Side-chain changes in a minibinder for a Xanthobacter anti-sigma factor antagonist

The starting design is a 77-residue helical minibinder that lays its first and third helices against a largely helical face of its target, an anti-sigma factor antagonist from Xanthobacter. All structures here, and every gain, loss or lack of change in binding, are computed estimates rather than measurements.

Target sequence: MKIEKKSLGPDLVLVVLDGRLDIGGAAQVEPEFKAACAEAQVLLVDLSGTPFMASIGIRLLLAGAKGLHRKGGVMRLFACDPQVEKVLRATGVDQLVSIYGTRDEALAVAGVSPASPTAT

Starting binder sequence: SLREVKAELIRLMMALMDDEPDRARIIRRARRFFRGYPERELRALIRFQVRFLLGAGEDDPEGNRLIARMEDAIFGN

Computed backbone of the complex, before any changes:
């Protein structure tokens, strides 16, 4: 499991997760993932390289999202594997952490306004 | 919507698992949100959400304890 962090602007951080987000994978990336959440106001998470996500990985994302929300920030996920996305939507996580098809879609929402969550 | 119901359950679950300074407010919000929701269906959703997020089976004591705490928070036992 690998993590790459890229600053795309003063308060905009991209995190790329590559590998399985299981118990071992989550433990490997947790320190750097938490650091990225602390640095960002908007955190984009590229999941294109993550074919599997166990419940511990989902909890890592939720904990990061909660921390971001507390300081007025936001987490956005994009490029999810279809099976990972299916689980996230079936469990309602998608209502707490928005999921987009592409980086450009996630950026368009994040970069334009403090934004209404009024997508129906 | 069902997604909003599941999200509210996750919000409550996180507040009960962690040292949450706003726990009482989150519980009150959850009770208002679920007012009038079919109890049998809500209990099934609670079990599903807790077991999924903890990776717990039906015999897991930690999962069962959290399920009981969520039911108490919502239904007022």
């Amino acid at each position: 499991m690998k993590i790459e962090k890229k600053s795309l602007g003063p308060d905009l951080v991209l995190v790329v997760l590559d590998g399985r987000l299981d118990i071992g994978g989550a433990a490997q990336v947790e320190p750097e993932f938490k650091a990225a959440c602390a640095e960002a106001q908007v955190l984009l998470v590229d999941l294109s390289g993550t074919p599997f996500m166990a419940s511990i990985g989902i909890r890592l994302l939720l904990a990061g999202a909660k921390g971001l929300h507390r300081k007025g920030g936001v987490m956005r996920l994009f490029a999810c594997d279809p099976q990972v996305e299916k689980v996230l939507r079936a469990t309602g996580v998608d209502q707490l952490v928005s999921i987009y098809g592409t980086r450009d879609e996630a950026l368009a929402v994040a970069g334009v306004s403090p934004a209404s969550p009024t997508a129906t | 919507s069902l997604r909003e119901v599941k999200a509210e359950l996750i919000r409550l679950m996180m507040a009960l698992m962690d040292d949450e300074p706003d726990r009482a407010r989150i519980i009150r919000r959850a009770r208002r949100f679920f007012r009038g929701y079919p109890e049998r269906e809500l209990r099934a959703l609670i079990r599903f959400q807790v077991r999924f997020l903890l990776g717990a089976g039906e015999d897991d004591p930690e999962g069962n304890r959290l399920i009981a705490r969520m039911e108490d928070a919502i239904f007022g036992n």

On the binder's first helix, Ala7, Ile10, Arg11 and Met14 cover a mostly hydrophobic patch around target Leu62, Val93 and Leu96. From the third helix, Phe52 and Leu53 rest against target Ile58. Polar contacts surround this center: binder Lys6 and Gln49 hydrogen-bond to the target backbone, binder Arg3 forms a salt bridge with target Asp94, and binder Asp18 and Glu20 pair with target Lys66. Each variant is made from, and compared with, the best design so far, called the parent.

The first variant changes leucine 53 to phenylalanine. The leucine touches target Ile58, and its backbone hydrogen-bonds to Ser55 and Arg59. The variant is a better predicted binder and becomes the parent. The ring still meets target Ile58 and also packs against Arg59, Leu62, Thr91 and Val93, while binder Phe52 shifts its packing from target Val87 to Ser55. The larger side chain probably fills space that leucine leaves open.

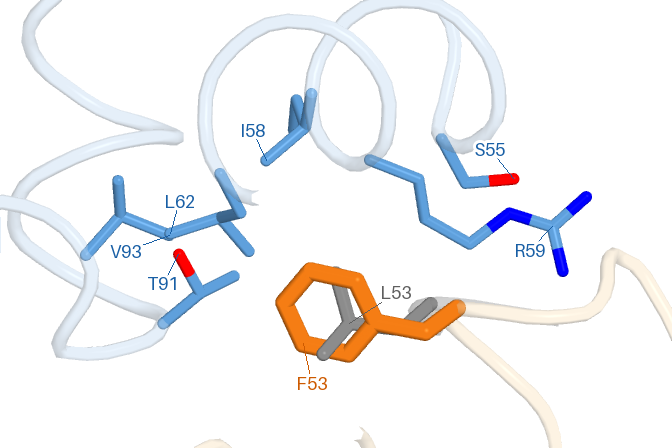
Leucine 53 to phenylalanine, with the old side chain in gray, the new one in orange, and target residues including Ile58, Leu62 and Val93 in blue. Throughout, dashed lines are the polar contacts of just the one model drawn; some don't hold up in repeat predictions, and the text doesn't count them.

Alanine 7 to glycine removes a first-helix methyl group that sits against target Gln95 and Leu96. The modelled interaction gets weaker, so alanine stays. Glycine only grazes these residues and target Gly92, which binder Ile10 now contacts. Lost packing and glycine's low helix propensity may both contribute.

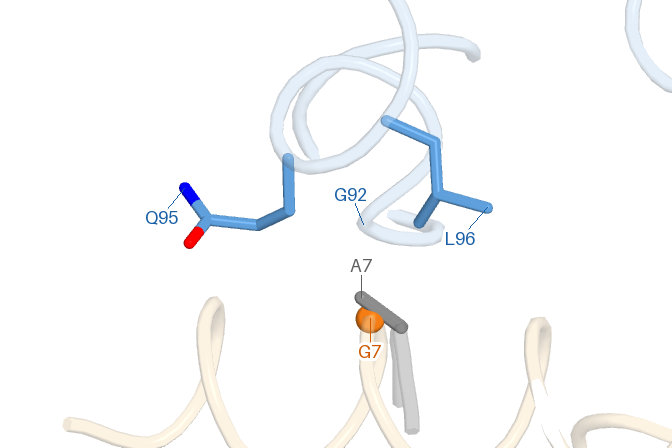
Alanine 7 to glycine, beside target Gly92, Gln95 and Leu96.

One turn along, arginine 11 to alanine shortens a side chain that leans on target Leu96. This variant ranks lower and is set aside. It cannot be placed reliably on the target, so its contacts are unknown, but arginine's long stem may provide cover for Leu96 that a methyl cannot.

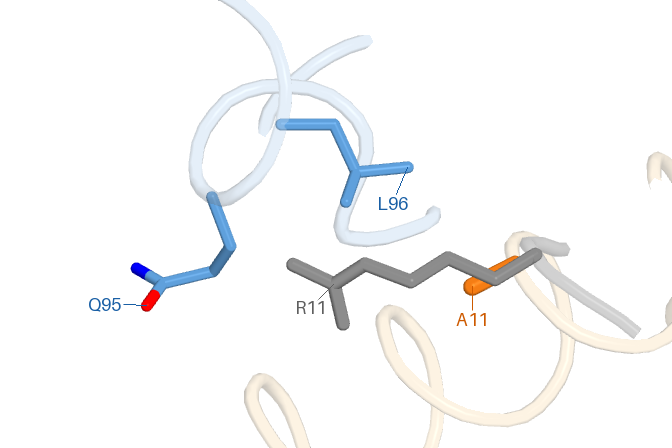
Arginine 11 to alanine, near target Gln95 and Leu96.

The next variant combines phenylalanine 52 to tyrosine with phenylalanine 53 to asparagine. In the parent, Phe52 touches target Ser55, Ile58 and Thr91, and Phe53 sits in the hydrophobic center. The pair is predicted to weaken binding greatly and is dropped. No dependable bound structure emerges. A small polar amide seems ill suited to that center, though the tyrosine hydroxyl could also interfere.

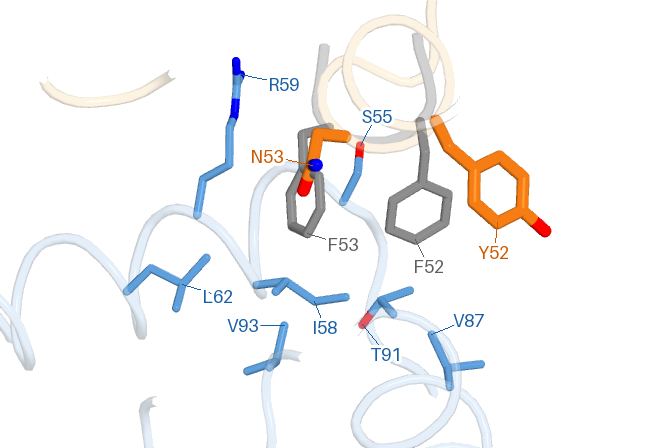
Phenylalanine 52 to tyrosine and phenylalanine 53 to asparagine, laid onto the parent's pose near target Ile58, Leu62 and Thr91.

Phenylalanine 52 to tyrosine then appears with phenylalanine 53 to glutamate, altering the same two rings over target Ile58 and Thr91. The result is a far poorer predicted binder, and both phenylalanines remain. Its placement is again uncertain. Burying a carboxylate probably costs more than nearby target Arg59 can repay, but since both variants carry the tyrosine, its share is unresolved.

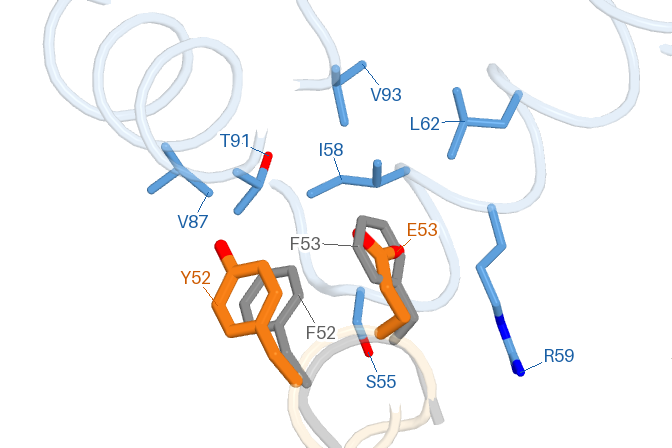
Phenylalanine 52 to tyrosine and phenylalanine 53 to glutamate, laid onto the parent's pose near target Ile58, Arg59 and Thr91.

Glutamate 4 to arginine comes together with glutamate 20 to aspartate. Glu4, on the first helix, only brushes target Gln95, while Glu20, in the following loop, forms salt bridges with target Lys66 and Arg70. The variant is predicted to bind more tightly, and both substitutions carry forward. Arg4 remains marginal and Asp20 pairs with Lys66 alone. Elsewhere, binder Met17 gains contact with target Arg59, and target Ser55 gains a hydrogen bond with the Phe53 backbone while losing packing from Phe52. A small resettling of the interface may be responsible, but neither substitution can be credited separately.

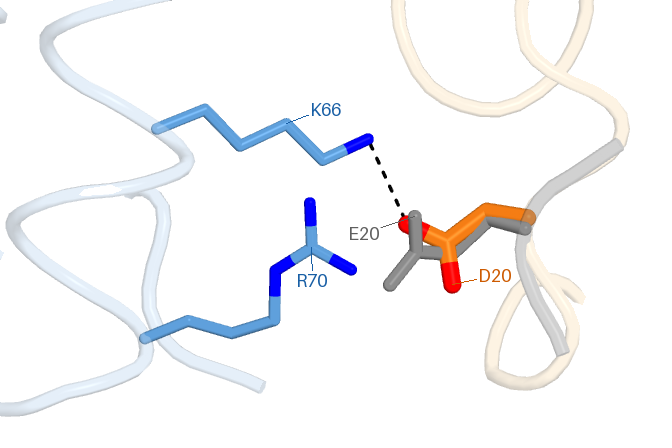
Glutamate 20 to aspartate, with target Lys66 and Arg70.

Another variant changes arginine 4 to methionine and glutamine 49 to phenylalanine. Arg4 lies at the fringe by target Gln95, and Gln49, on the third helix, hydrogen-bonds to the backbone of target Thr91. It ranks far lower, leaving the parent in place. Met4 hardly engages the target. Phe49 rests on Thr91 but cannot make the hydrogen bond, and binder Phe53 loses contact with target Thr91 and Val93. This suggests that the new ring removes a polar anchor and disturbs the center, although a cost from methionine is not excluded.

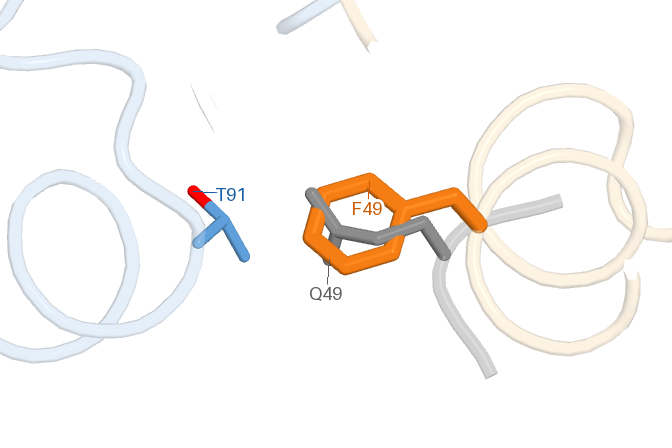
Glutamine 49 to phenylalanine, beside target Thr91.

Methionine 17 to glutamate replaces a first-helix residue that lies against target Arg59. The substitution is predicted to strengthen binding and is kept. Glu17 forms a salt bridge with that arginine, and a complementary charge probably suits it better than nonpolar contact does. Binder Arg4 also settles onto target Gln95, and binder Met14 trades target Ala63 for Lys66.

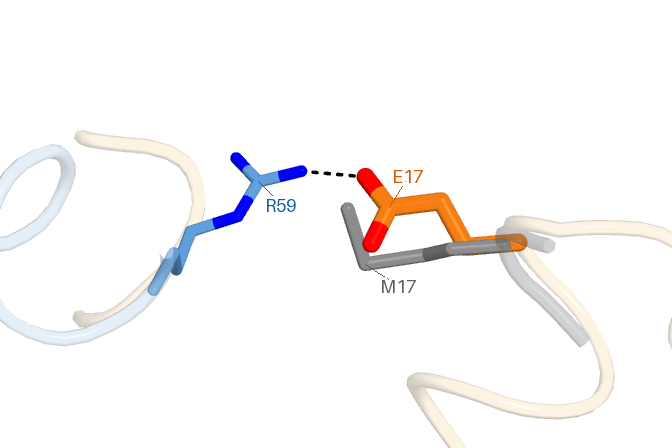
Methionine 17 to glutamate, beside target Arg59.

Next come glutamate 41 to arginine and glycine 55 to aspartate. Glu41, on the third helix, has no lasting target contact, and Gly55, in the loop beyond it, skims target Ser55. The modelled interaction gets stronger, making this the new parent. The contacts are essentially unchanged and do not explain the gain. Longer-range electrostatics or an effect on the binder's own fold is possible.

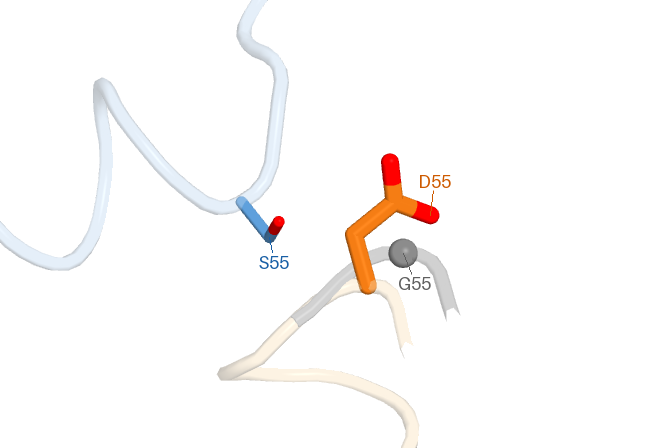
Binder glycine 55 to aspartate, near target Ser55.

Alanine 7 to glycine returns alongside phenylalanine 34 to leucine. Ala7 still rests on target Gln95 and Leu96, whereas Phe34, on the second helix, makes no regular contact. The variant is predicted to bind more weakly and is discarded. Gly7 again gives up close packing, binder Ile10 meets target Gly92, and this time binder Phe53 loses target Thr91. The glycine could account for the decline, given its effect alone, so the leucine's role is unclear.

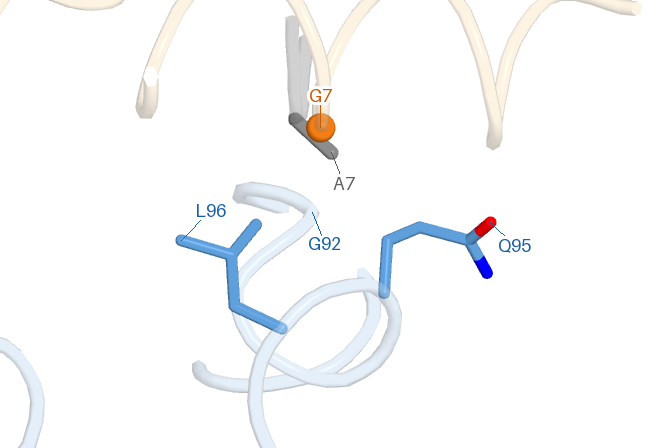
Alanine 7 to glycine, with target Gly92, Gln95 and Leu96.

Isoleucine 27 to lysine is then paired with phenylalanine 34 to leucine, both at second-helix positions without stable target contact. This is a much poorer predicted binder, and neither substitution is retained. The new residues do not engage the target either, so interface contacts offer no explanation. The original hydrophobic side chains may support the helical bundle that holds the binding face in shape.

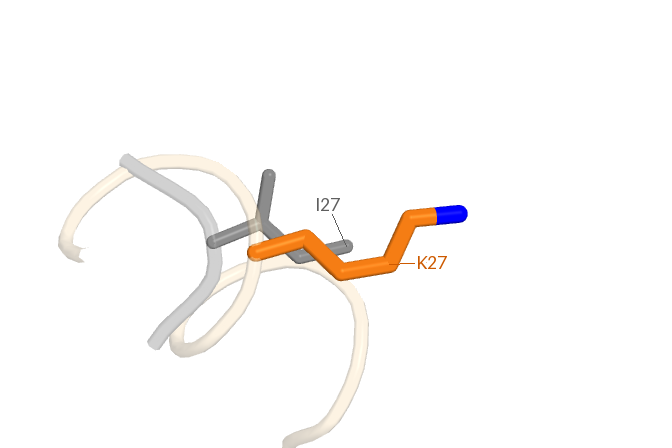
Isoleucine 27 to lysine, with no target residue close enough to be drawn.

On the same helix, arginine 29 to asparagine and arginine 32 to lysine alter two more residues that lack a consistent target partner. Predicted binding is about the same, and the parent stands. Neither replacement gains a lasting contact, as would be expected of tolerant positions outside the interface.

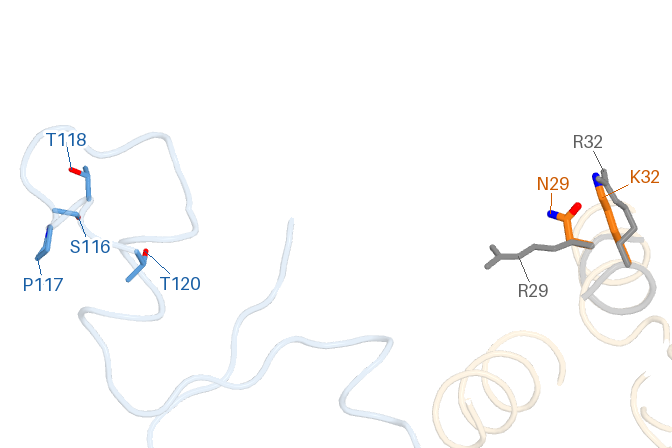
Arginine 29 to asparagine and arginine 32 to lysine, with target Ser116, Pro117, Thr118 and Thr120.

Isoleucine 10 to leucine and phenylalanine 53 to arginine change both binding helices at once. Ile10 touches target Leu62, Val93 and Leu96, sharing the first two with Phe53. The modelled interaction gets far weaker, and the variant is dropped. No trustworthy pose is available. A charge in the hydrophobic center is a plausible cause, though leucine's different branching may matter too.

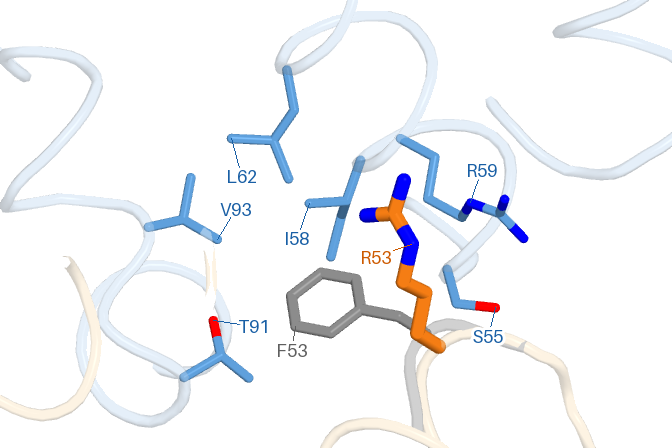
Phenylalanine 53 to arginine, laid onto the parent's pose among target Ile58, Arg59, Leu62 and Val93.

Arginine 11 to glutamine is combined with arginine 32 to aspartate. Of the two arginines, only Arg11 has a steady target partner, Leu96. The variant ranks about level with the parent, which is retained. Gln11 preserves the Leu96 contact, and Asp32 finds no lasting partner. Set beside the earlier alanine, this suggests that position 11 needs reach more than positive charge.

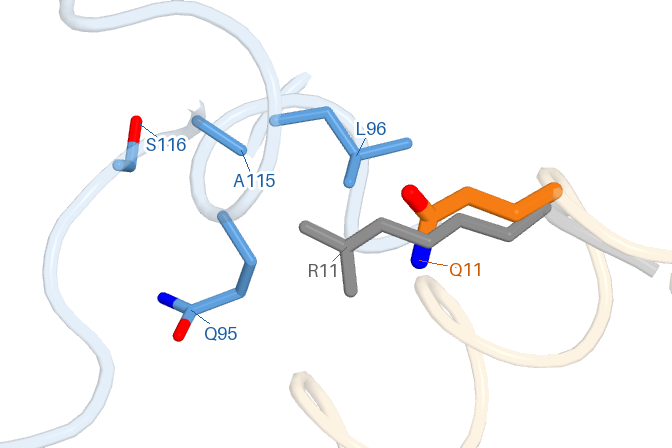
Arginine 11 to glutamine, with target Gln95, Leu96, Ala115 and Ser116.

Methionine 14 to lysine accompanies phenylalanine 53 to isoleucine. Met14, on the first helix, lies against target Leu62 and Lys66, and Phe53 also reaches Leu62. Binding is predicted to be much weaker, so neither is adopted. The bound arrangement is too uncertain to read. The new lysine might repel target Lys66, and isoleucine might underfill the ring's space, but the effects cannot be separated.

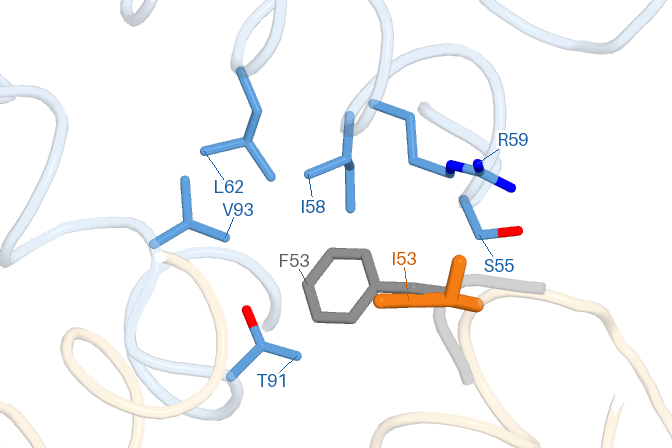
Phenylalanine 53 to isoleucine, laid onto the parent's pose among target Ile58, Leu62, Thr91 and Val93.

Arginine 25 to asparagine is tried with phenylalanine 53 to methionine. Arg25, on the second helix, has no persistent target contact, while Phe53 spans the site from target Ile58 to Val93. The variant ranks lower and is not kept. Asn25 stays out of the interface. Met53 holds on to target Ile58 and Arg59 but misses Leu62, Thr91 and Val93, and binder Ile10 also loses Val93. Hydrophobicity alone seems insufficient without the ring's breadth, although the asparagine's effect is not isolated.

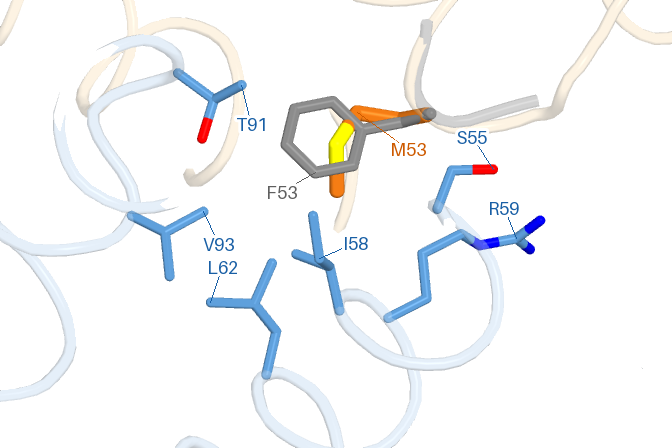
Phenylalanine 53 to methionine, among target Ile58, Arg59, Leu62, Thr91 and Val93.

The best design overall carries glutamate 4 to arginine, methionine 17 to glutamate, glutamate 20 to aspartate, glutamate 41 to arginine, leucine 53 to phenylalanine and glycine 55 to aspartate. It is a far better predicted binder than the starting design, and its interface is modelled with confidence.

Final binder sequence: SLRRVKAELIRLMMALEDDDPDRARIIRRARRFFRGYPERRLRALIRFQVRFFLDAGEDDPEGNRLIARMEDAIFGN

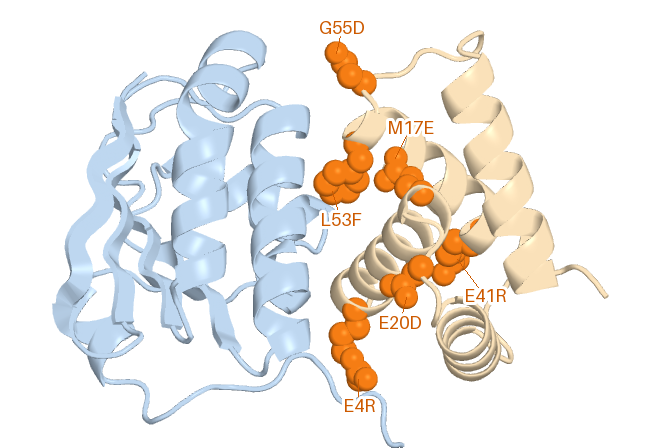
The final complex, with the target in pale blue, the binder in pale orange, and side chains that differ from the start as orange spheres.

Against this target, the predictions favor a well-filled hydrophobic center. Binder position 53 does best with phenylalanine, which reaches target Ile58, Leu62, Thr91 and Val93. Binder Phe52, Ile10 and Met14 pack around it, though none is varied alone. Near target Leu96, the models prefer alanine to glycine at binder position 7, and at position 11 a side chain long enough to make contact, such as arginine or glutamine.

At the rim, they favor acidic binder residues facing target Arg59, Lys66 and Arg70. Glu17 has the clearest support, with Asp18 and Asp20 alongside. The best design also keeps binder Arg3 paired with target Asp94, and the hydrogen bonds from binder Lys6 and Gln49 to the backbone of target Ala90 and Thr91. With the caution that much of the evidence comes from paired substitutions, the predictions argue against polar, charged or smaller residues at binder position 53, an aromatic ring at 49, a positive charge at 14, and changing Ile27 and Phe34 together, even though those two lie outside the interface.